# Supplementary Note: Stepwise Replacements in a Nanobody Directed at a Secreted Protein from Nonomuraea

The target is a secreted protein from Nonomuraea; the sequence shown may be one domain of it.

Target sequence: MQTTWRRIQAGAAAVGAAAAITFGVPAEAQAAVGWLHFSGHDSVLDPPKGCHRMWAPEMTVVNNTDATVSFYGDVECFTNATAIIHSGKQGPVRKLTQSYLVWR

Starting nanobody sequence: EVQLVESGGGLVQPGGSLRLSCAASGYTSSLEIMGWYRQAPGKGREFVAAIITGGDSWYADSVKGRFTISRDNSKNTVYLQMNSLRAEDTAVYYCAAKRSVDLDTTYWGQGTQVTVSS

Backbone model:
């Protein structure tokens, strides 16, 4: 049961408010589809969209997902962007990565 | 050019709430990430919260559970709802934004003062 907090999309039918009809956006609808590979680190299948922390001084990234992935020297996926690897592409990330954003 | 204008700062007692707004104008298409940083006197600027198009958001550990960022794309405006405010939240709060394709540019507002004090 995962919980919880969210799975079925029964629309706006106001069924008792709660029938696990957690009506946020389903988690699956917010994940990219496919494999994200990092040299020297475990690969990630269907990575959730959003900001993820990691620590990698330099690496090669293969983005076999349907989303764009951006890489950052900060831990907050914001001001210190260092690379973008688009869907279906691969390339080096030649600066320290402390976070990456999965977004489009 | 993008301009960011913050509002909603002020003086509030500990435990109180404030809601900050940041309105973006100019060439606002492709602003994918918007968020907030803050700077207390004598300290460096620190991350508070960010949100992307599509609704994902993330927070500094010090504000999780108390602050909520949200975005109204029809108004090009991002909000920071700040609840359970503490003295250590006193700072100038800056809105920030980035375009999805411009790795080197961060747009900054001029800041709004938040003071939490008895």
């Amino acid at each position: 049961m995962q919980t919880t907090w969210r799975r079925i999309q029964a629309g706006a039918a106001a069924v008792g408010a709660a029938a696990a009809i957690t009506f946020g956006v389903p988690a699956e609808a917010q994940a990219a589809v496919g494999w994200l590979h990092f040299s020297g680190h475990d690969s990630v299948l269907d990575p959730p969209k959003g900001c993820h922390r990691m620590w990698a001084p330099e690496m090669t990234v293969v983005n076999n997902t349907d989303a764009t992935v951006s890489f950052y020297g900060d831990v907050e996926c914001f001001t210190n962007a260092t690379a973008i690897i688009h869907s279906g592409k691969q390339g080096p990330v030649r600066k320290l990565t402390q976070s990456y954003l999965v977004w489009r | 050019e993008v301009q960011l204008v913050e509002s909603g700062g002020g003086l509030v007692q500990p435990g109180g709430s404030l809601r900050l707004s940041c309105a973006a104008s100019g060439y606002t298409s492709s602003l994918e990430i918007m968020g907030w940083y803050r700077q207390a006197p004598g300290k460096g600027r620190e991350f508070v919260a960010a949100i992307i198009t599509g609704g994902d958001s993330w927070y500094a550990d010090s504000v999780k559970g108390r602050f909520t960022i949200s975005r109204d794309n029809s108004k090009n405006t991002v909000y920071l709802q700040m609840n359970s405010l503490r003295a250590e939240d006193t700072a100038v709060y800056y809105c920030a934004a980035k375009r999805s394709v411009d790795l080197d540019t961060t747009y900054w507002g001029q800041g709004t003062q938040v003071t939490v004090s008895s």

The structures and outcomes described here are all computed: candidates were ranked by how good their modelled interfaces looked, and no affinity was measured. Residues are numbered sequentially along each chain, not by an antibody scheme.

## 1. T106N

The first candidate was compared with the starting design, the first incumbent. It replaced Thr106, in the nanobody's CDR3, with asparagine. Thr106 had rested against Thr79 of the target.

T106N was predicted to be advantageous, and the candidate became the incumbent. Asn106 kept the contact with target Thr79 and added a side-chain hydrogen bond to that residue's backbone. Nearby, binder Tyr37 gained a hydrogen bond to Thr79, and binder Lys98 reached Thr79 and Ala81, while binder Leu103 lost Ala81. The likely reason is that the polar amide of asparagine suits exposed target backbone.

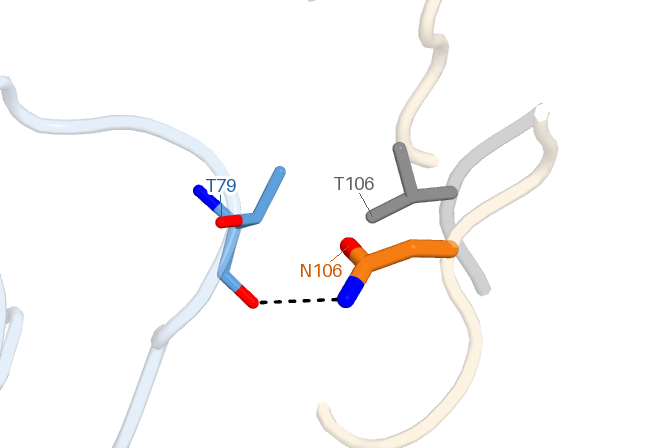
T106N in close-up, with the old side chain in gray, the new one in orange and target residue Thr79 in blue. These views use one predicted model apiece and draw its polar contacts as dashes; the text follows the consensus of the predictions, so the two can differ.

## 2. I33K

Ile33 lies in CDR1 of the nanobody, where it was in contact with Phe78 of the target. This candidate replaced it with lysine.

It was predicted to bind far more weakly, and the incumbent was retained. The model did not settle on a reliable placement for the candidate, so no new contacts can be described. A charged side chain probably fits poorly against an aromatic residue such as Phe78.

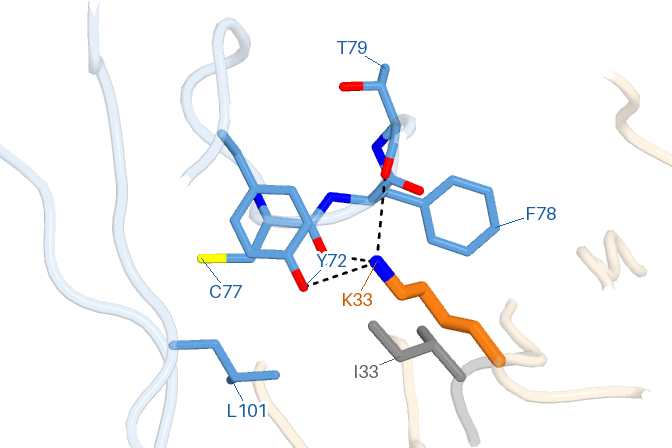
I33K in close-up, with target residues Tyr72, Cys77, Phe78, Thr79 and Leu101.

## 3. A50N

Ala50, in CDR2, also touched target Phe78. The replacement here was asparagine, which is both larger and more polar.

In silico, the candidate underperformed the incumbent by a wide margin and was not carried forward. Its binding pose could not be modelled with confidence, which leaves the new side chain's surroundings unknown. Either the added size or the added polarity could be responsible, and this candidate alone cannot separate them.

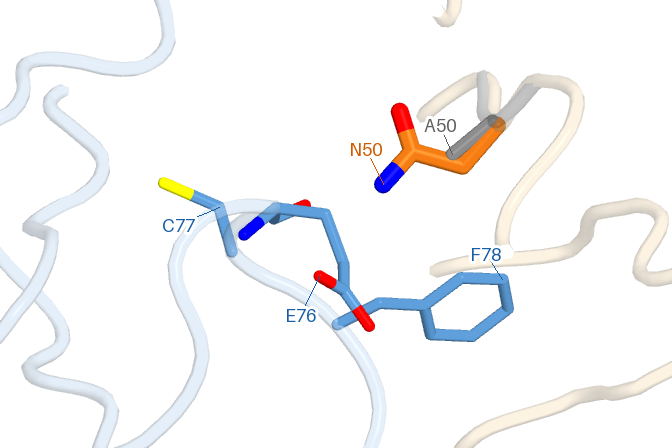
A50N laid onto the earlier design's pose, with target residues Glu76, Cys77 and Phe78.

## 4. L103N

The next replacement exchanged Leu103, in CDR3, for asparagine. In the incumbent, Leu103 sat against Ala83 and Ile84 of the target.

The change was predicted to destabilize the complex severely, so the incumbent stood. Asn103 made no lasting contact with the target, and the whole binder shifted. Tyr37 lost its hydrogen bond to target Thr79, and Lys98 gave up Thr79 and Ala81 but formed a hydrogen bond to the backbone of Phe78. Binder Val101 moved against Trp103. A polar amide is probably a poor substitute for leucine beside nonpolar Ala83 and Ile84.

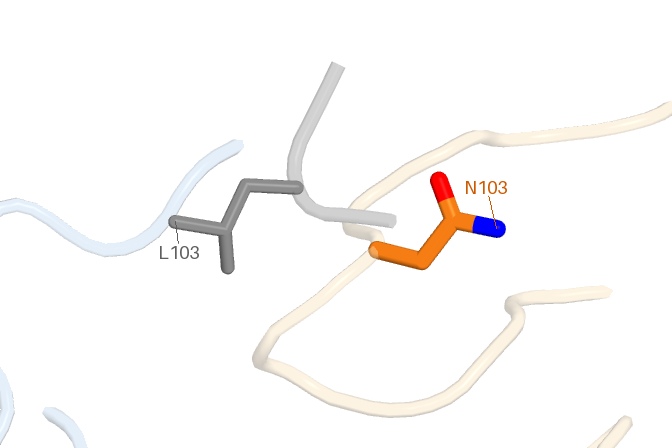
L103N, with the old binder laid onto the new pose; no target residue lies close enough to be drawn.

## 5. S100N

Ser100 is another CDR3 residue, and in the incumbent it lay against target Trp103. It was replaced with asparagine.

The result was predicted to be highly damaging, and the incumbent did not change. Asn100 still met Trp103, so the contact at this position does not explain the drop. The differences lay elsewhere: the pose shifted, Tyr37 lost its hydrogen bond to target Glu76, Phe47 lost Phe78, and Lys98 exchanged its contact with Thr79 for a hydrogen bond to the backbone of Phe78. Why asparagine would prompt this shift is unclear.

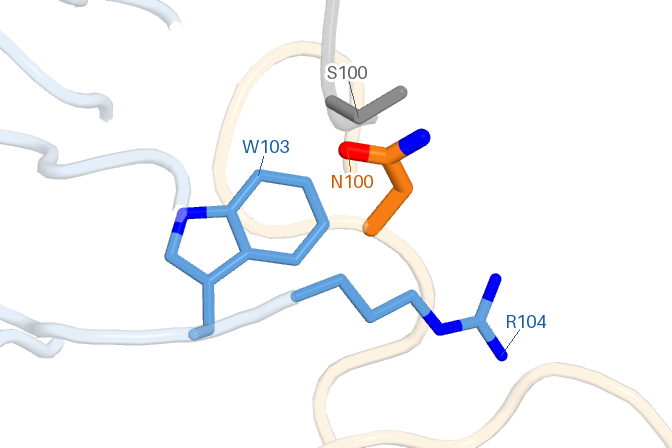
S100N in close-up, with target residues Trp103 and Arg104.

## 6. I33L

This candidate returned to Ile33, still in contact with target Phe78, and replaced it with leucine, a nonpolar residue of the same size but different branching.

It was predicted to bind far worse than the incumbent, which was kept. Leu33 retained Phe78, yet the neighboring framework residues suffered: Tyr37 lost its hydrogen bonds to both Glu76 and Thr79, and Phe47 lost Phe78. Since size and polarity hardly changed, the side chain's shape may matter here.

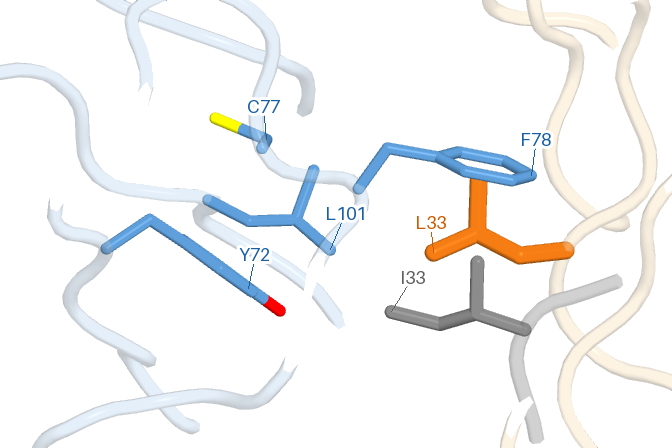
I33L in close-up, with target residues Tyr72, Cys77, Phe78 and Leu101.

## 7. V101W

Val101, in CDR3, had no lasting contact with the target in the incumbent. It was replaced with tryptophan, a much larger aromatic residue.

The candidate outperformed the incumbent in silico and took its place. Trp101 itself made only a marginal contact with target Ile84. Nearby, Leu103 gained Ala81 and Thr82, while Lys98 lost Thr79. The large nonpolar ring may help to hold Leu103 against the target, but the direct contacts of Trp101 are too slight to account for the gain on their own.

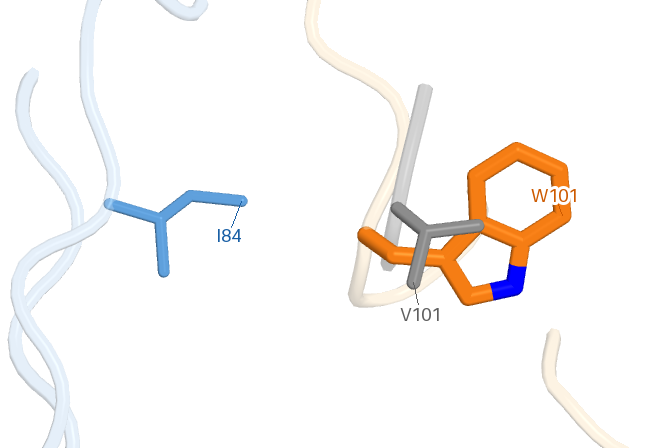
V101W in close-up, with target residue Ile84.

## 8. I33K

The lysine replacement at Ile33 was tried again, now on the new incumbent, in which Ile33 touched Tyr72, Phe78 and Leu101 of the target.

Once more it was predicted to weaken binding greatly, and the incumbent remained. No trustworthy pose emerged, so the position of Lys33 cannot be read. The earlier inference still fits: a positive charge is likely to be unwelcome among largely nonpolar and aromatic neighbors.

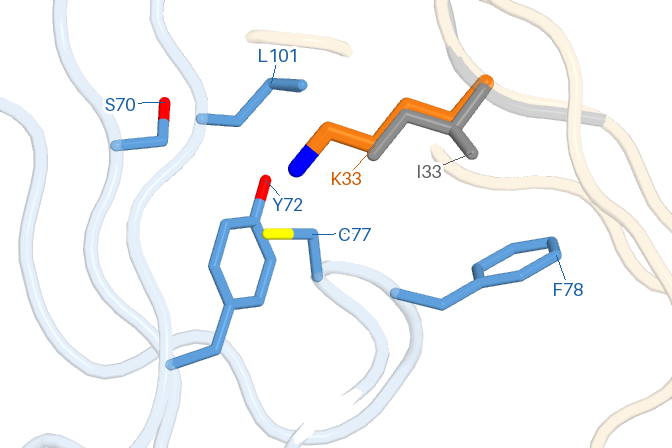
I33K laid onto the earlier design's pose, with target residues Ser70, Tyr72, Cys77, Phe78 and Leu101.

## 9. A50I

At position 50, Ala50 was still in contact with target Phe78. This time the replacement was isoleucine, which is larger than alanine but remains nonpolar.

The complex was predicted to be strongly destabilized, and the incumbent was left in place. Again the model gave no dependable arrangement of the interface. Because both asparagine and isoleucine failed here, one polar and one nonpolar, their shared larger size is the simpler explanation.

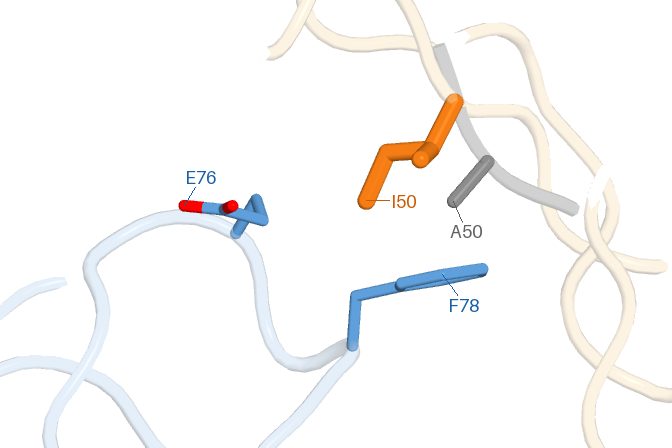
A50I in close-up, with target residues Glu76 and Phe78.

## 10. M34L/G54S/D56L

Three replacements were made together. Met34, in CDR1, had a marginal contact with target Phe78. In CDR2, Gly54 had no lasting contact, and Asp56 only grazed Lys49.

Together they were predicted to be advantageous, and the candidate became the incumbent. Leu34 kept the marginal contact with Phe78, and Ser54 still met nothing lasting. Leu56 settled against target Lys49 and Gly50, the clearest local change, while Ile33 lost Leu101. Added nonpolar contact from Leu56 may have contributed, but the three effects were not separated.

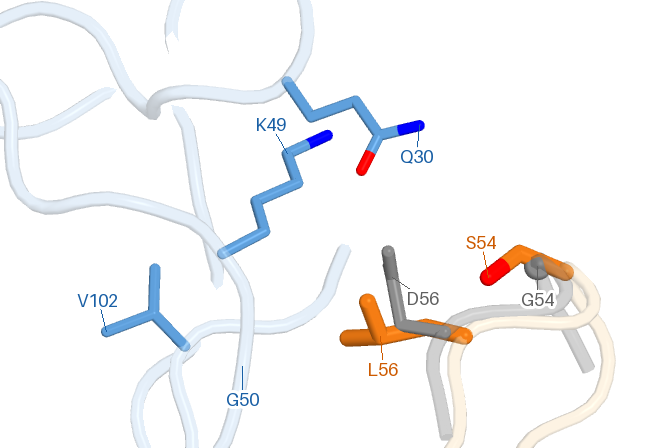
G54S and D56L in close-up, with target residues Gln30, Lys49, Gly50 and Val102.

## 11. A50S/L56S/N106M

Another triple candidate changed Ala50, which touched Phe78; Leu56, which lay against Lys49 and Gly50; and Asn106, which contacted Thr79 and formed a hydrogen bond to its backbone. The new residues were serine, serine and methionine.

The combination was predicted to bind far more weakly, and the incumbent held. With no reliable pose, none of the three new side chains can be placed. Methionine cannot replace the side-chain hydrogen bond of Asn106, which may be part of the loss, but the shares of the three replacements are unknown.

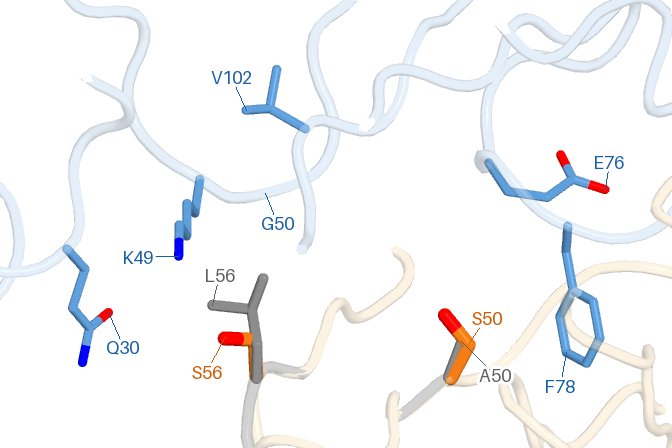
A50S and L56S laid onto the earlier design's pose, with target residues Gln30, Lys49, Gly50, Glu76, Phe78 and Val102.

## 12. L56R

Here Leu56 alone was altered, from its place against target Lys49 and Gly50, to arginine.

This was predicted to be severely damaging, and the incumbent was kept. The modelled pose was too uncertain to show where Arg56 would go. Arginine and target Lys49 are both positively charged, so repulsion between them is a likely cause.

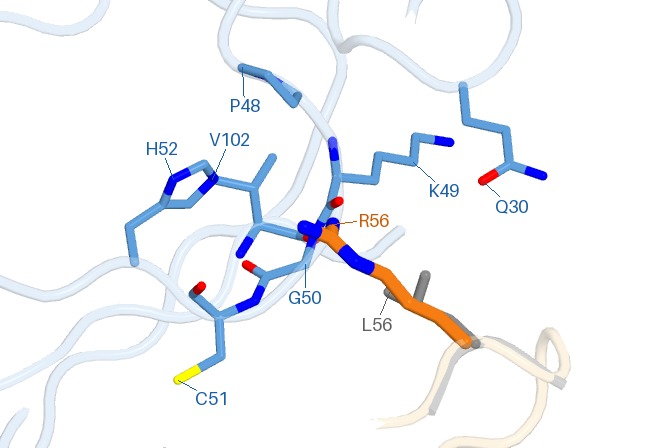
L56R laid onto the earlier design's pose, with target residues Gln30, Pro48, Lys49, Gly50, Cys51, His52 and Val102.

## 13. S100Y

Ser100, in contact with target Trp103, was replaced with tyrosine.

The replacement was predicted to be tolerated, with about the same result as the incumbent, which therefore stayed. Tyr100 maintained the contact with Trp103. Elsewhere, Ile33 gained Tyr72 and Lys98 lost Ala81. An aromatic side chain is plausible company for tryptophan, though it brought no predicted benefit.

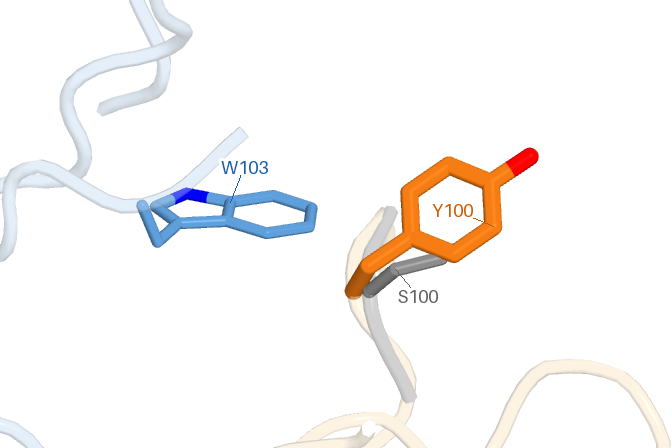
S100Y in close-up, with target residue Trp103.

## 14. L56I/W58Y/L103E

This candidate combined three replacements. In CDR2, Leu56 touched Lys49 and Gly50, and Trp58 touched Cys51, Cys77 and Leu101 while forming a hydrogen bond to the backbone of Glu76. In CDR3, Leu103 lay against Ala81, Thr82, Ala83 and Ile84.

The set was predicted to be much worse than the incumbent, which was retained. No confident interface was modelled, so the new contacts are unknown. Placing the negative charge of Glu103 beside a mostly nonpolar strand is a plausible contributor, but the trial cannot assign the loss to any one change.

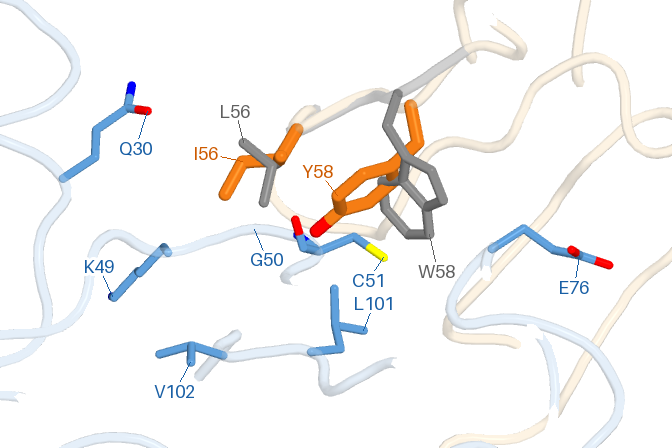
L56I and W58Y laid onto the earlier design's pose, with target residues Gln30, Lys49, Gly50, Cys51, Glu76, Leu101 and Val102.

## 15. I52V/L103M/N106T

Ile52, in CDR2, had marginal contacts with target Leu101 and Trp103. Leu103 spanned Ala81 to Ile84, and Asn106 held Thr79 through contact and a backbone-directed hydrogen bond. They became valine, methionine and threonine, respectively.

The candidate was predicted to bind worse, and the incumbent was unchanged. Val52 kept only a marginal contact with Leu101, whereas Met103 preserved all four of leucine's contacts. Thr106 still touched Thr79 but lacked the hydrogen bond. The pose shifted, and Lys98 lost Ala81. The missing hydrogen bond may explain part of the decline, in keeping with the first trial.

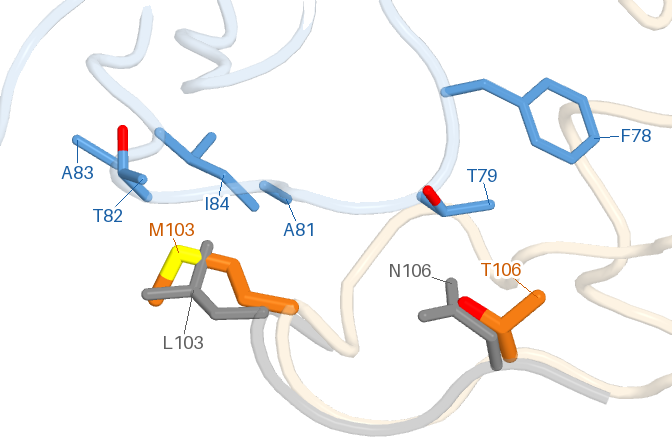
L103M and N106T in close-up, with target residues Phe78, Thr79, Ala81, Thr82, Ala83 and Ile84.

## 16. L34F

Leu34, with its marginal contact to target Phe78, was replaced with phenylalanine.

The candidate underperformed the incumbent in silico and was not adopted. Phe34 made the same marginal contact, and the only other recorded difference was Lys98 losing Ala81. These contacts do not clearly explain the result, although the bulkier ring may disturb its surroundings.

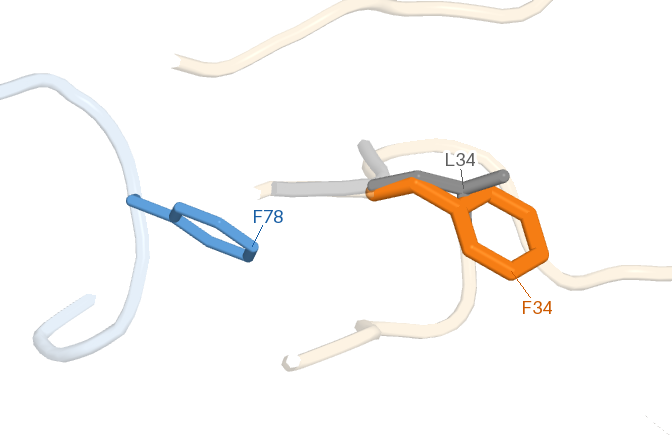
L34F in close-up, with target residue Phe78.

## Final design and lessons

The overall best design was the candidate from trial 10, which carries T106N, V101W, M34L, G54S and D56L. It was predicted to be far better than the starting design.

Final nanobody sequence: EVQLVESGGGLVQPGGSLRLSCAASGYTSSLEILGWYRQAPGKGREFVAAIITSGLSWYADSVKGRFTISRDNSKNTVYLQMNSLRAEDTAVYYCAAKRSWDLDTNYWGQGTQVTVSS

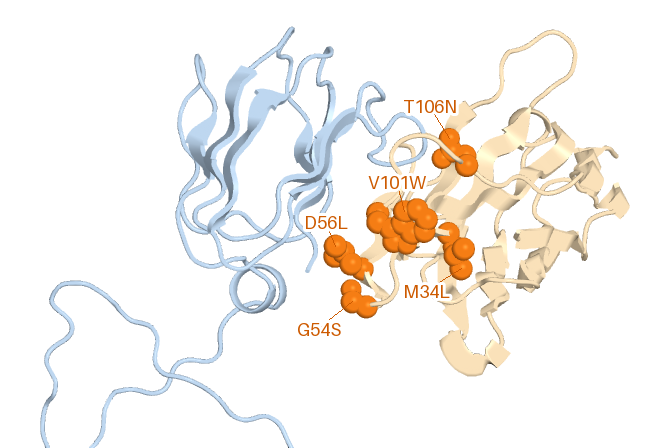
The whole final complex, with the target in pale blue, the binder in pale orange and the side chains that differ from the start as orange spheres.

The predictions favor a binder that covers target Phe78 with compact, nonpolar residues. Position 33 favored isoleucine over both lysine and leucine, and position 50 favored alanine: asparagine and isoleucine each failed alone, and serine failed within a combination. Around these, Tyr37 supplied hydrogen bonds to Glu76 and Thr79, Phe47 covered Glu76 and Phe78, and Trp58 joined Cys51, Cys77 and Leu101 while bonding to the backbone of Glu76. Trp58 was changed only once, alongside others, so its importance is suggested rather than isolated.

Along Ala81 to Ile84, position 103 called for a nonpolar side chain. Asparagine was strongly disfavored; glutamate failed only in company, and methionine kept the contacts in a candidate that did worse overall. At Thr79, asparagine at position 106 was favored over threonine for its added hydrogen bond. Beside Lys49 and Gly50, leucine at position 56 appeared suitable and arginine should be avoided, though leucine's own benefit was never isolated. Facing Trp103, position 100 accepted serine or tyrosine but not asparagine. Tryptophan at position 101 helped despite little direct contact, and position 34 favored leucine over phenylalanine.

In short, the predictions favor nonpolar side chains of fitting size over Phe78 and the Ala81 to Ile84 strand, and a hydrogen-bonding side chain at Thr79. They disfavor extra bulk at position 50, charge at position 33 and positive charge near Lys49.